# Designing a Nanobody Against tRNA-Intron Lyase, One Substitution at a Time

The target is the tRNA-intron lyase of Hepatospora eriocheir.

Target sequence: MIDKQNSLKLVKDWIKSNNLYYTDGIKYGMDLLLYLDDPDKVHSTYGLIIYNEQITYEYLIALQRVCASCKKVLLIVKVGENEELEFLSVKRFNNL

Starting nanobody sequence: QVQLQESGGGLVQAGGSLRLSCTYSGQTSGIAFMGWFRQAPGKERETVATILTSVDNTQYADAVKGRFTISRDNAKDTVYLEMNSLKPEDTAVYYCASINSDLRSSSKRNWGQGTQVTVSS

The two are predicted to dock like this:
């Protein structure tokens, strides 16, 4: 498995190569904040976390609540063996 | 590679409605986001609406919230932008775009050719 530092680098490179933007997400307990346009013009819409096997369901629920409180969507990203991103569904955590 | 084709633009009076369509084809299994963007003369291209395809999450620019709706029809490989209560400020070339999840493809926001929307008062 790719370690977290390498995964984070690959995700950052993907964001840049798609003319998207990111900032540090540490204030929200996230790895990154993702912006679909210039951060000077828009608010971040996604809180991004790199998937690993240690993440518990309870931890994801806590992150989901943080995201909801600041009007962000939790986006879980797994970096695959072929350097392909897999976006894990967050619908199961948004049920009301 | 993803190919995108927009349609549905035109001239409409203020307060009117239009529905834009974007059909996509090719390597569509790798699409992470799709969206509508617009560029008015002399201005930078700006985000109008996006959809995160894995969970159908939608996001809108503040200027269009409540008036525009993005949607996706997987059976038709089509993304729509329903535009209601149109204003002259909405006049622009509207572009469909997709964003790939494949790390090997640098500079990979794929764009359509654009469709003109003109809103007259």
């Amino acid at each position: 498995m790719i370690d977290k530092q390498n995964s984070l680098k690959l995700v950052k490179d993907w964001i840049k190569s798609n003319n998207l933007y990111y900032t540090d997400g540490i204030k929200y307990g996230m790895d990154l904040l993702l912006y679909l346009d210039d951060p000077d013009k828009v608010h971040s819409t996604y809180g991004l976390i790199i998937y690993n096997e240690q993440i518990t369901y309870e931890y994801l629920i806590a992150l989901q609540r943080v995201c909801a409180s600041c009007k962000k969507v939790l986006l879980i990203v797994k970096v695959g063996e072929n350097e392909e991103l897999e976006f894990l569904s967050v619908k199961r955590f948004n049920n009301l | 590679q993803v190919q995108l084709q927009e349609s549905g633009g035109g001239l409409v009076q203020a307060g009117g409605s239009l529905r834009l369509s974007c059909t996509y084809s090719g390597q569509t299994s790798g699409i992470a986001f799709m969206g509508w963007f617009r560029q008015a003369p002399g201005k930078e291209r700006e985000t109008v609406a996006t959809i995160l395809t894995s969970v159908d999450n939608t996001q809108y620019a503040d200027a269009v919230k409540g008036r525009f709706t993005i949607s996706r029809d997987n059976a038709k490989d089509t993304v729509y932008l329903e535009m209601n209560s149109l204003k002259p400020e909405d006049t622009a070339v509207y572009y469909c775009a997709s964003i790939n999840s494949d790390l090997r493809s640098s500079s990979k926001r794929n764009w359509g050719q654009g469709t003109q929307v003109t809103v007259s008062s």

Everything below, structures and outcomes alike, is computed by a predictive model; none of it has been measured in the laboratory.

## G30R

The first design replaces G30 of the binder with R, and this substitution is expected to help. Position 30, counted straight along the binder chain from its first residue, lies in CDR1. G30 has no lasting contact with the target. R30 reaches E84 of the target, resting against it and forming a salt bridge. Nearby, the binder's S101 also gains a hydrogen bond to E84. The likely reason is charge: a positive side chain now faces a negative one where there was no side chain before. R30 is carried forward into the parent sequence.

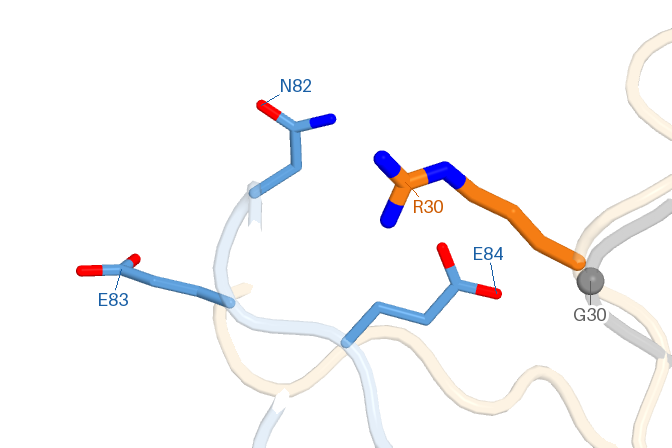
Close-up of G30R, with the old side chain in gray, the new one in orange and target residues N82, E83 and E84 in blue. Throughout, dashed lines are the polar contacts of just the one model drawn; the description keeps to bonds found in a majority of the models.

## N100D

N100D, in CDR3, is expected to make little difference either way. Before and after the substitution, the backbone of residue 100 forms a hydrogen bond to the target's W14. The side chain has no listed contact in either version, so exchanging a neutral amide for a negative acid probably changes little that the target can feel. A salt bridge between the binder's E44 and the target's K41 also appears, without any clear benefit. The parent sequence keeps N100.

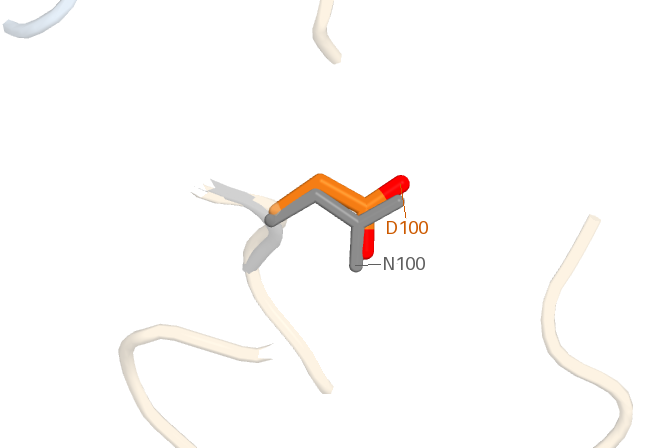
Close-up of N100D, where no target residue is close enough to be drawn.

## L52G

Here L52, in CDR2, becomes G, and the substitution is expected to hurt badly. In the parent sequence, L52 lies against Y46 and L75 of the target, a greasy side chain on a largely greasy surface. G52 makes no lasting contact there.

Other contacts shift too. The binder's F33 no longer rests against W14, N57 no longer rests against Y46, and S101 loses its hydrogen bond to E84. Two new hydrogen bonds, from the side chains of R104 and R109 to the target's backbone at N82 and L36, do not make up for this. The simplest inference is that the surface around Y46 and L75 needs a hydrophobic side chain to cover it, and glycine has none to offer. L52 stays.

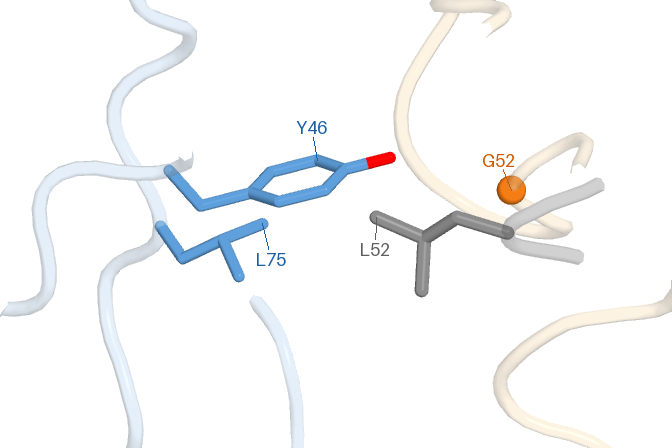
Close-up of L52G, with target residues Y46 and L75.

## R109T

R109T, near the end of CDR3, is expected to help. The side chain of R109 forms hydrogen bonds to the target's backbone at N18 and N19. The much shorter T109 keeps one such bond, to the backbone of N18, and its own backbone adds a hydrogen bond to N18 as well.

Elsewhere, the binder's E44 forms a salt bridge with K41, and the backbone of T47 forms a hydrogen bond to D37. A plausible reading is that a small polar side chain is enough beside N18, and that a long charged one is not needed there. T109 joins R30 in the parent sequence.

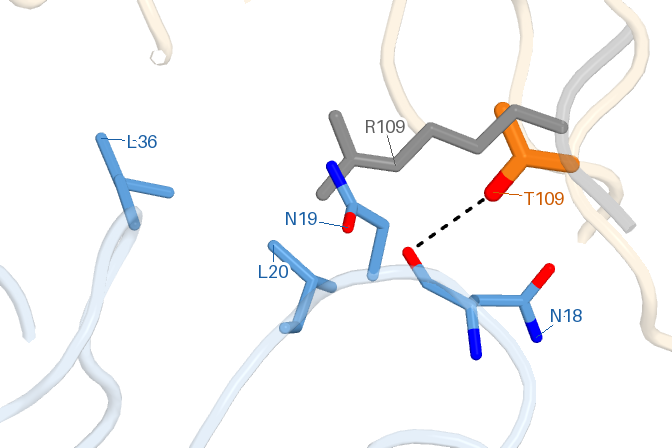
Close-up of R109T, with target residues N18, N19, L20 and L36.

## S107P

The next design changes S107, also in CDR3, to P, and it is expected to hurt. S107 sits at the margin of the interface, with only slight contact to the target's S17 and N18. P107 has no lasting contact at all.

So little is lost that the contacts alone do not account for the result. Proline does make a backbone more rigid, which could matter in a loop, but nothing in the contacts shows this happening. The parent sequence keeps S107.

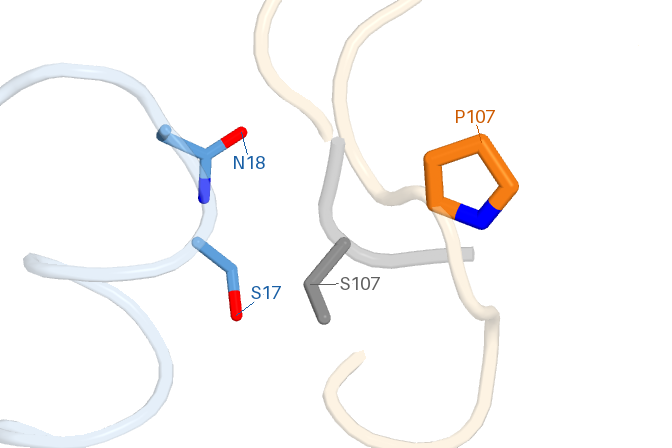
Close-up of S107P, with target residues S17 and N18.

## S54H

With S54H, in CDR2, the substitution is expected to hurt badly. S54 is small but well connected: its side chain forms a hydrogen bond to the target's backbone at F87, and its backbone forms another to R92. H54 keeps neither.

The disturbance spreads to neighbouring binder residues, as N57 no longer lies against Y46 and Q59 no longer lies against L36. F33 gains a contact with F87, and R104 gains a hydrogen bond to the backbone of N82, but the balance is still poor. Histidine is polar too, so polarity alone is not enough here; its greater bulk is the likelier problem. S54 remains in place.

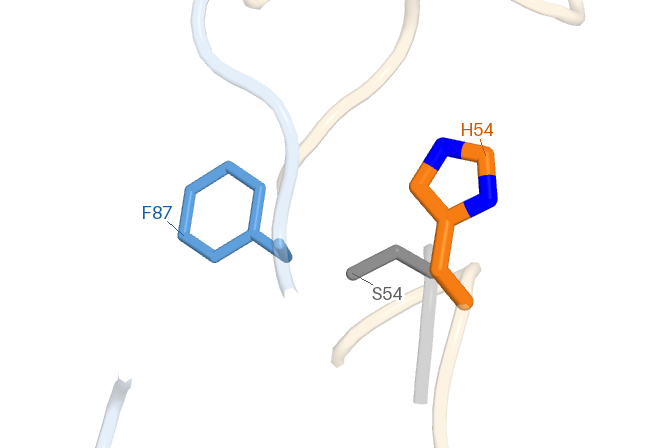
Close-up of S54H, with target residue F87.

## R104I

R104I, in CDR3, is expected to hurt. Both the old and the new side chain rest against the target's E83, so contact as such survives. What changes is its character: R104 brings a positive charge to an acidic residue, while I104 brings only a greasy surface.

The binder's L103 picks up a contact with E84, and A32 loses one with F87. The loss of a favorable charge beside E83 is the most likely explanation, and a useful reminder that touching a residue is not the same as suiting it. R104 stays.

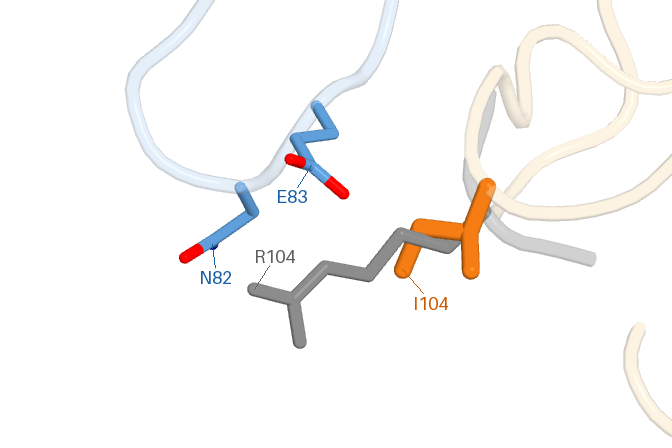
Close-up of R104I, with target residues N82 and E83.

## F33V

In this design F33, in CDR1, becomes V, and the predicted effect is strongly harmful: the substitution is expected to hurt a great deal. F33 lies against two aromatic residues of the target, W14 and Y46. V33 keeps only a glancing contact with W14 and none with Y46.

The side chain of R104 gains a hydrogen bond to the backbone of N82, which does not rescue the design. Valine is still hydrophobic, so the inference points to size and perhaps aromaticity: the smaller side chain does not fill the space that F33 covers. The parent sequence keeps F33.

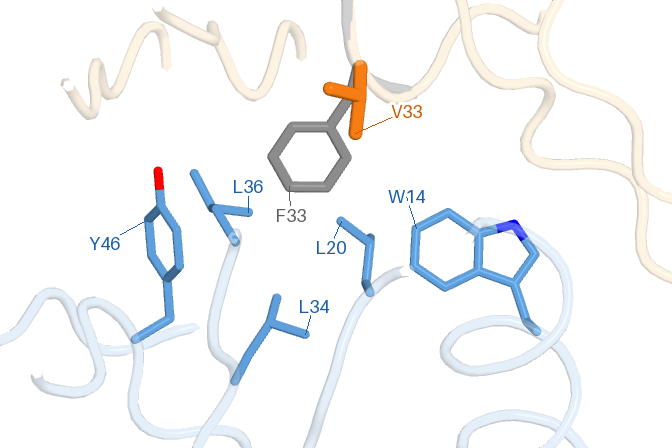
Close-up of F33V, with target residues W14, L20, L34, L36 and Y46.

## T50R

T50R, in CDR2, is expected to hurt badly. T50 is a modest residue that rests against the target's L36. For R50, the prediction does not settle on a reliable placement, so no contact can be described with confidence.

A long, charged side chain is probably a poor match for a spot where a small one sits beside a hydrophobic leucine. The uncertain placement means this stays a tentative reading. T50 is retained.

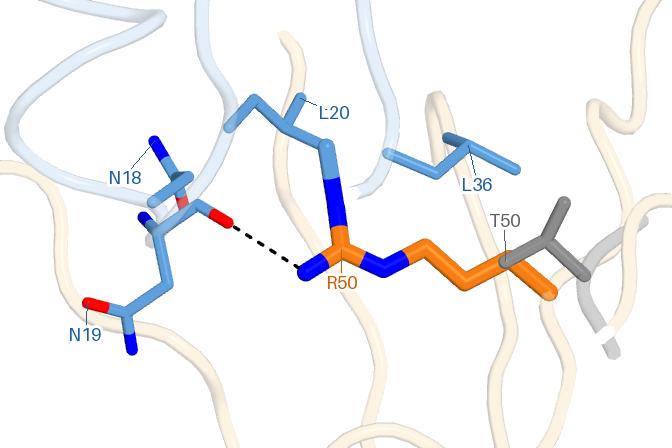
Close-up of T50R, with target residues N18, N19, L20 and L36.

## T53V

The design T53V, also in CDR2, is expected to help. Yet neither T53 nor V53 has a lasting contact with the target, so the gain cannot be read from the substituted residue itself.

Two changes appear elsewhere in the binder: the side chain of T109 gains a hydrogen bond to N18, and A32 loses its contact with F87. These hardly settle the matter, and the honest conclusion is that the contacts do not explain the improvement. V53 is carried forward, alongside R30 and T109.

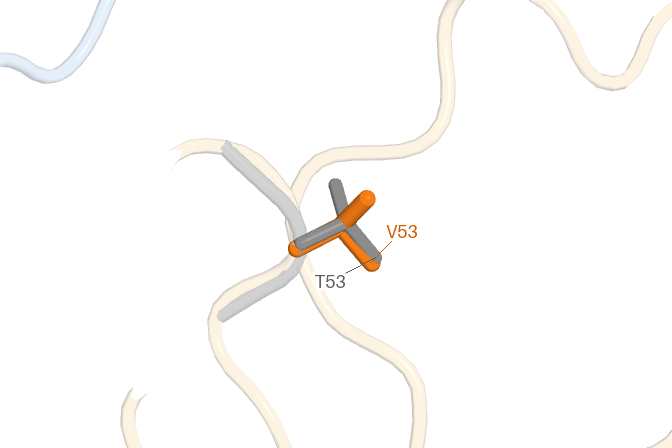
Close-up of T53V, where no target residue is close enough to be drawn.

## F33V, T50A and R104K

Three substitutions arrive together here, F33V in CDR1, T50A in CDR2 and R104K in CDR3, and the combination is expected to hurt badly. F33 gives up its contacts with W14, L36 and Y46, and V33 has no lasting replacement for them. A50 keeps only a faint contact with L36, where T50 rests more firmly. K104, like R104 before it, makes only slight contact with E83.

R30 also loses its hydrogen bond to the backbone of N82, and V55 its contact with S89, while N57 gains one with V73. F33V is strongly harmful by itself in an earlier parent sequence, so it probably contributes here. The shares of T50A and R104K cannot be separated. None of the three is kept.

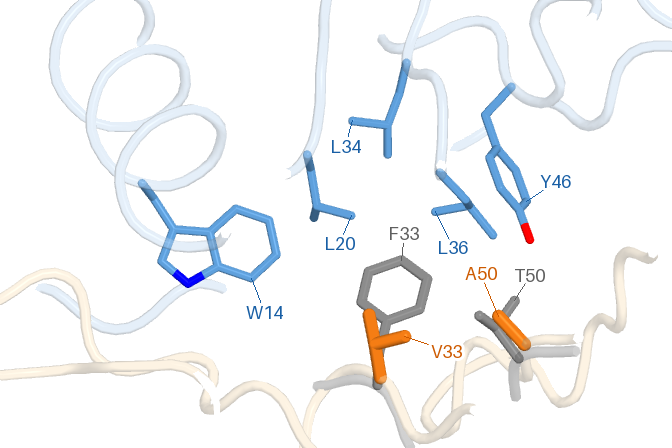
Close-up of F33V and T50A, with target residues W14, L20, L34, L36 and Y46.

## S107P, tested again

S107P returns, now in a parent sequence that carries V53, and it is again expected to hurt. This time P107 does find a contact, resting against the target's S17, where S107 has nothing lasting.

Against that, the side chain of R30 loses its hydrogen bond to the backbone of N82, and T109 loses its side-chain hydrogen bond to N18. These losses may contribute, but they lie away from the substituted residue, and why they accompany it is not clear. S107 stays in the parent sequence.

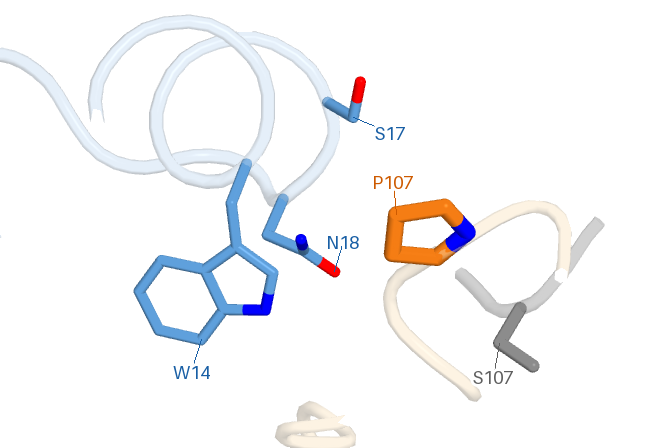
Close-up of S107P, with target residues W14, S17 and N18.

## R30T, V55W and D102I

This design combines R30T in CDR1, V55W in CDR2 and D102I in CDR3, and together they are expected to hurt. T30 keeps only a weak contact with E84, losing the salt bridge and the hydrogen bond to the backbone of N82. W55 spreads further than V55, touching L75 and R92 as well as L88 and S89. I102 rests against E84, where D102 makes only slight contact with W14 and E83.

Elsewhere, T47 loses contact with L36 and L52 loses contact with Y46. So a larger contact surface at position 55 does not guarantee a better design. Losing the positive charge opposite E84 is a likely part of the cost, but the three effects cannot be told apart. The parent sequence is unchanged.

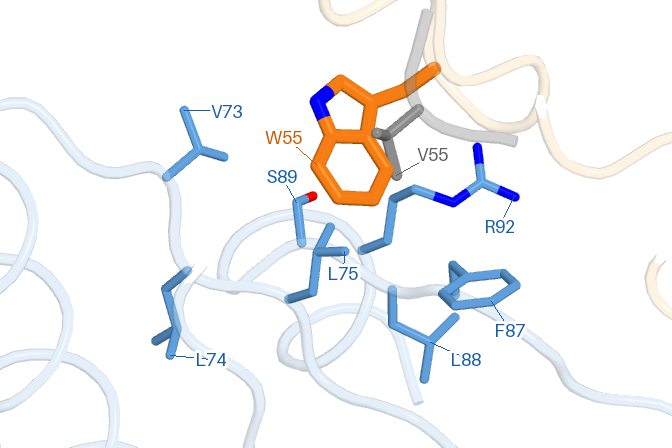
Close-up of V55W, with target residues V73, L74, L75, F87, L88, S89 and R92.

## N57H

N57H, in CDR2, is expected to hurt. At first sight H57 looks like a fair replacement: it keeps the hydrogen bond to Y46, still rests against that residue, and adds a contact with V73.

The losses are in other binder residues. T47 no longer lies against L36, Q59 no longer lies against Y46, and T109 loses its side-chain hydrogen bond to N18. The bulkier ring may disturb its surroundings, though the contacts do not prove it. N57 is kept.

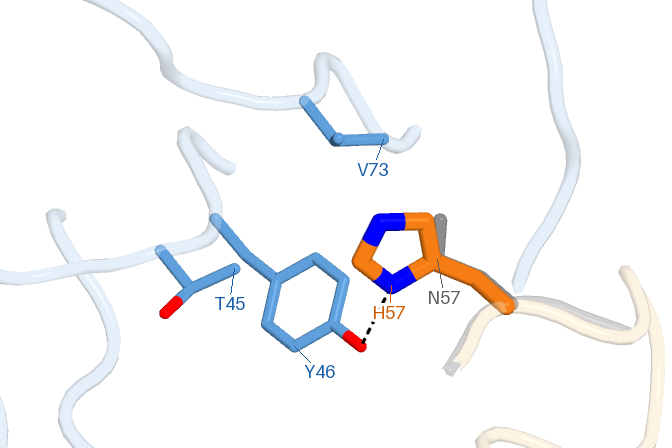
Close-up of N57H, with target residues T45, Y46 and V73.

## D102N

D102N, in CDR3, is expected to leave the design roughly where it was. The local contacts look better: N102 rests against E84, and its backbone forms a hydrogen bond to that residue, whereas D102 only grazes W14 and E83.

At the same time, R30 loses its hydrogen bond to the backbone of N82, and S101 its contact with E84. Removing a negative charge near acidic residues is sensible chemistry, but here the gains and losses seem to offset each other. D102 remains in the parent sequence.

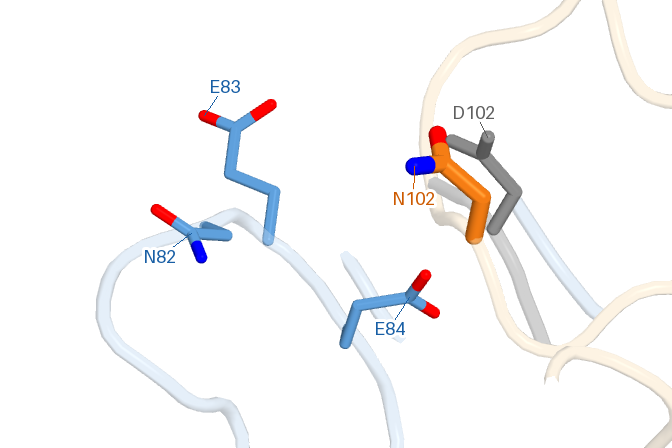
Close-up of D102N, with target residues N82, E83 and E84.

## R30G

The design R30G takes CDR1 back to its original glycine, and the substitution is expected to hurt. R30 has a salt bridge with E84, rests against it, and forms a side-chain hydrogen bond to the backbone of N82. G30 has none of these, and S101 loses its contact with E84 as well.

This mirrors the gain from G30R, now with T109 and V53 in the background. It supports the inference that a positive side chain facing E84 is worth having. R30 stays.

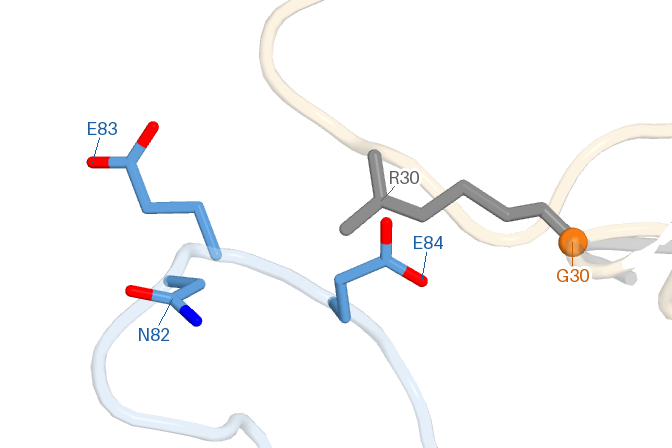
Close-up of R30G, with target residues N82, E83 and E84.

## N100G, D102N and S107P

Three CDR3 substitutions, N100G, D102N and S107P, are made together, and the combination is expected to help. The backbone of G100 keeps the hydrogen bond to W14 that N100 makes. The side chain of N102 now forms hydrogen bonds to E84 and to the backbone of N82, and it rests against E84. P107 has only slight contact with S17.

Around them, L103 gains contact with D13, T109 with N18 and W111 with N19. R30 gives up its hydrogen bond to the backbone of N82 and its packing against E84, so N102 seems to take over part of that role.

The credit cannot be assigned to any one of the three. D102N alone makes little difference, S107P alone is harmful in two parent sequences, and N100G is never tested by itself. All three are carried forward together.

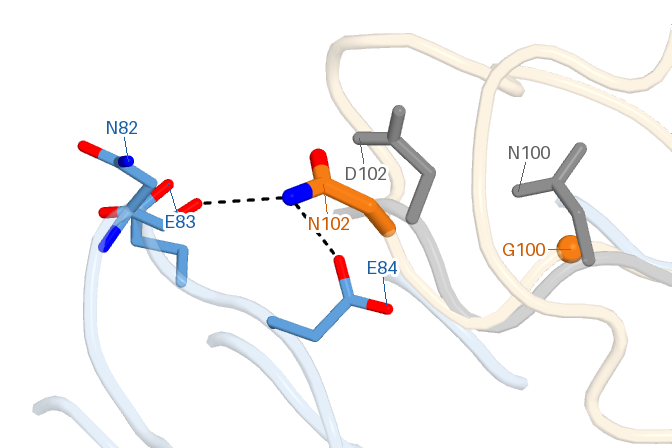
Close-up of D102N and N100G, with target residues N82, E83 and E84.

## The final sequence

This last design is the best overall, and it is expected to be far better than the starting nanobody. It carries G30R, T53V, N100G, D102N, S107P and R109T.

Final nanobody sequence: QVQLQESGGGLVQAGGSLRLSCTYSGQTSRIAFMGWFRQAPGKERETVATILVSVDNTQYADAVKGRFTISRDNAKDTVYLEMNSLKPEDTAVYYCASIGSNLRSSPKTNWGQGTQVTVSS

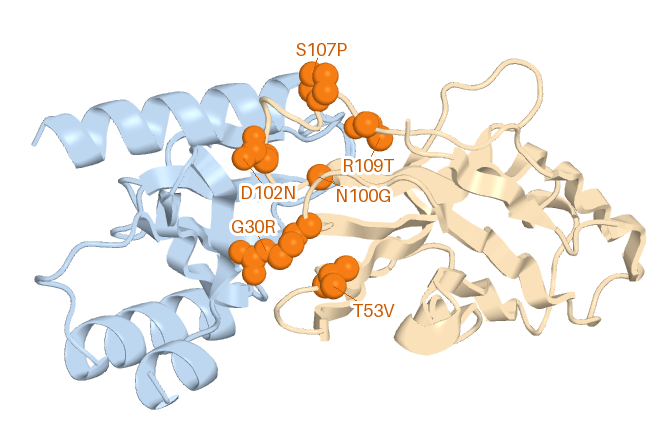
The whole final complex, with the target in pale blue, the binder in pale orange and the side chains that differ from the start shown as orange spheres.

## What this target wants from a binder

The predictions favor a hydrophobic core to the interface. F33 and L52 cover the target surface around W14, L36, Y46 and L75, and trimming either one is expected to be very costly. Position 33 wants a large aromatic side chain, since valine fails there both alone and in combination. Position 52 wants a greasy side chain rather than none.

Beside that core, small and polar residues matter. S54 is best left alone, because H loses both of its hydrogen bonds. T50 suits its place next to L36 far better than R does; A is tested only in company, so its own effect is unknown. N57 is preferred to H, even though H keeps the contact with Y46.

The acidic pair E83 and E84 favors positive or neutral polar partners. R30 is supported by substitutions in both directions, although its contacts thin out in the final design. R104 is better than I, while K remains unresolved. N102 makes good contacts with E84, but its benefit appears only in combination.

Near N18, the short polar T109 is favored over R. At position 100, the backbone bond to W14 persists with N, D or G, so the side chain seems to matter less, though G is never isolated.

Some results should be held loosely. V53 helps without a visible reason, and P107 is harmful alone yet present in the best design, so its effect appears to depend on its neighbours. W55 shows that extra contact is no promise of a better outcome. The predictions advise against shrinking the hydrophobic core, placing bulk or charge at the tight CDR2 positions 50 and 54, and giving up positive charge opposite the acidic pair. Whether the final nanobody truly binds is still unknown.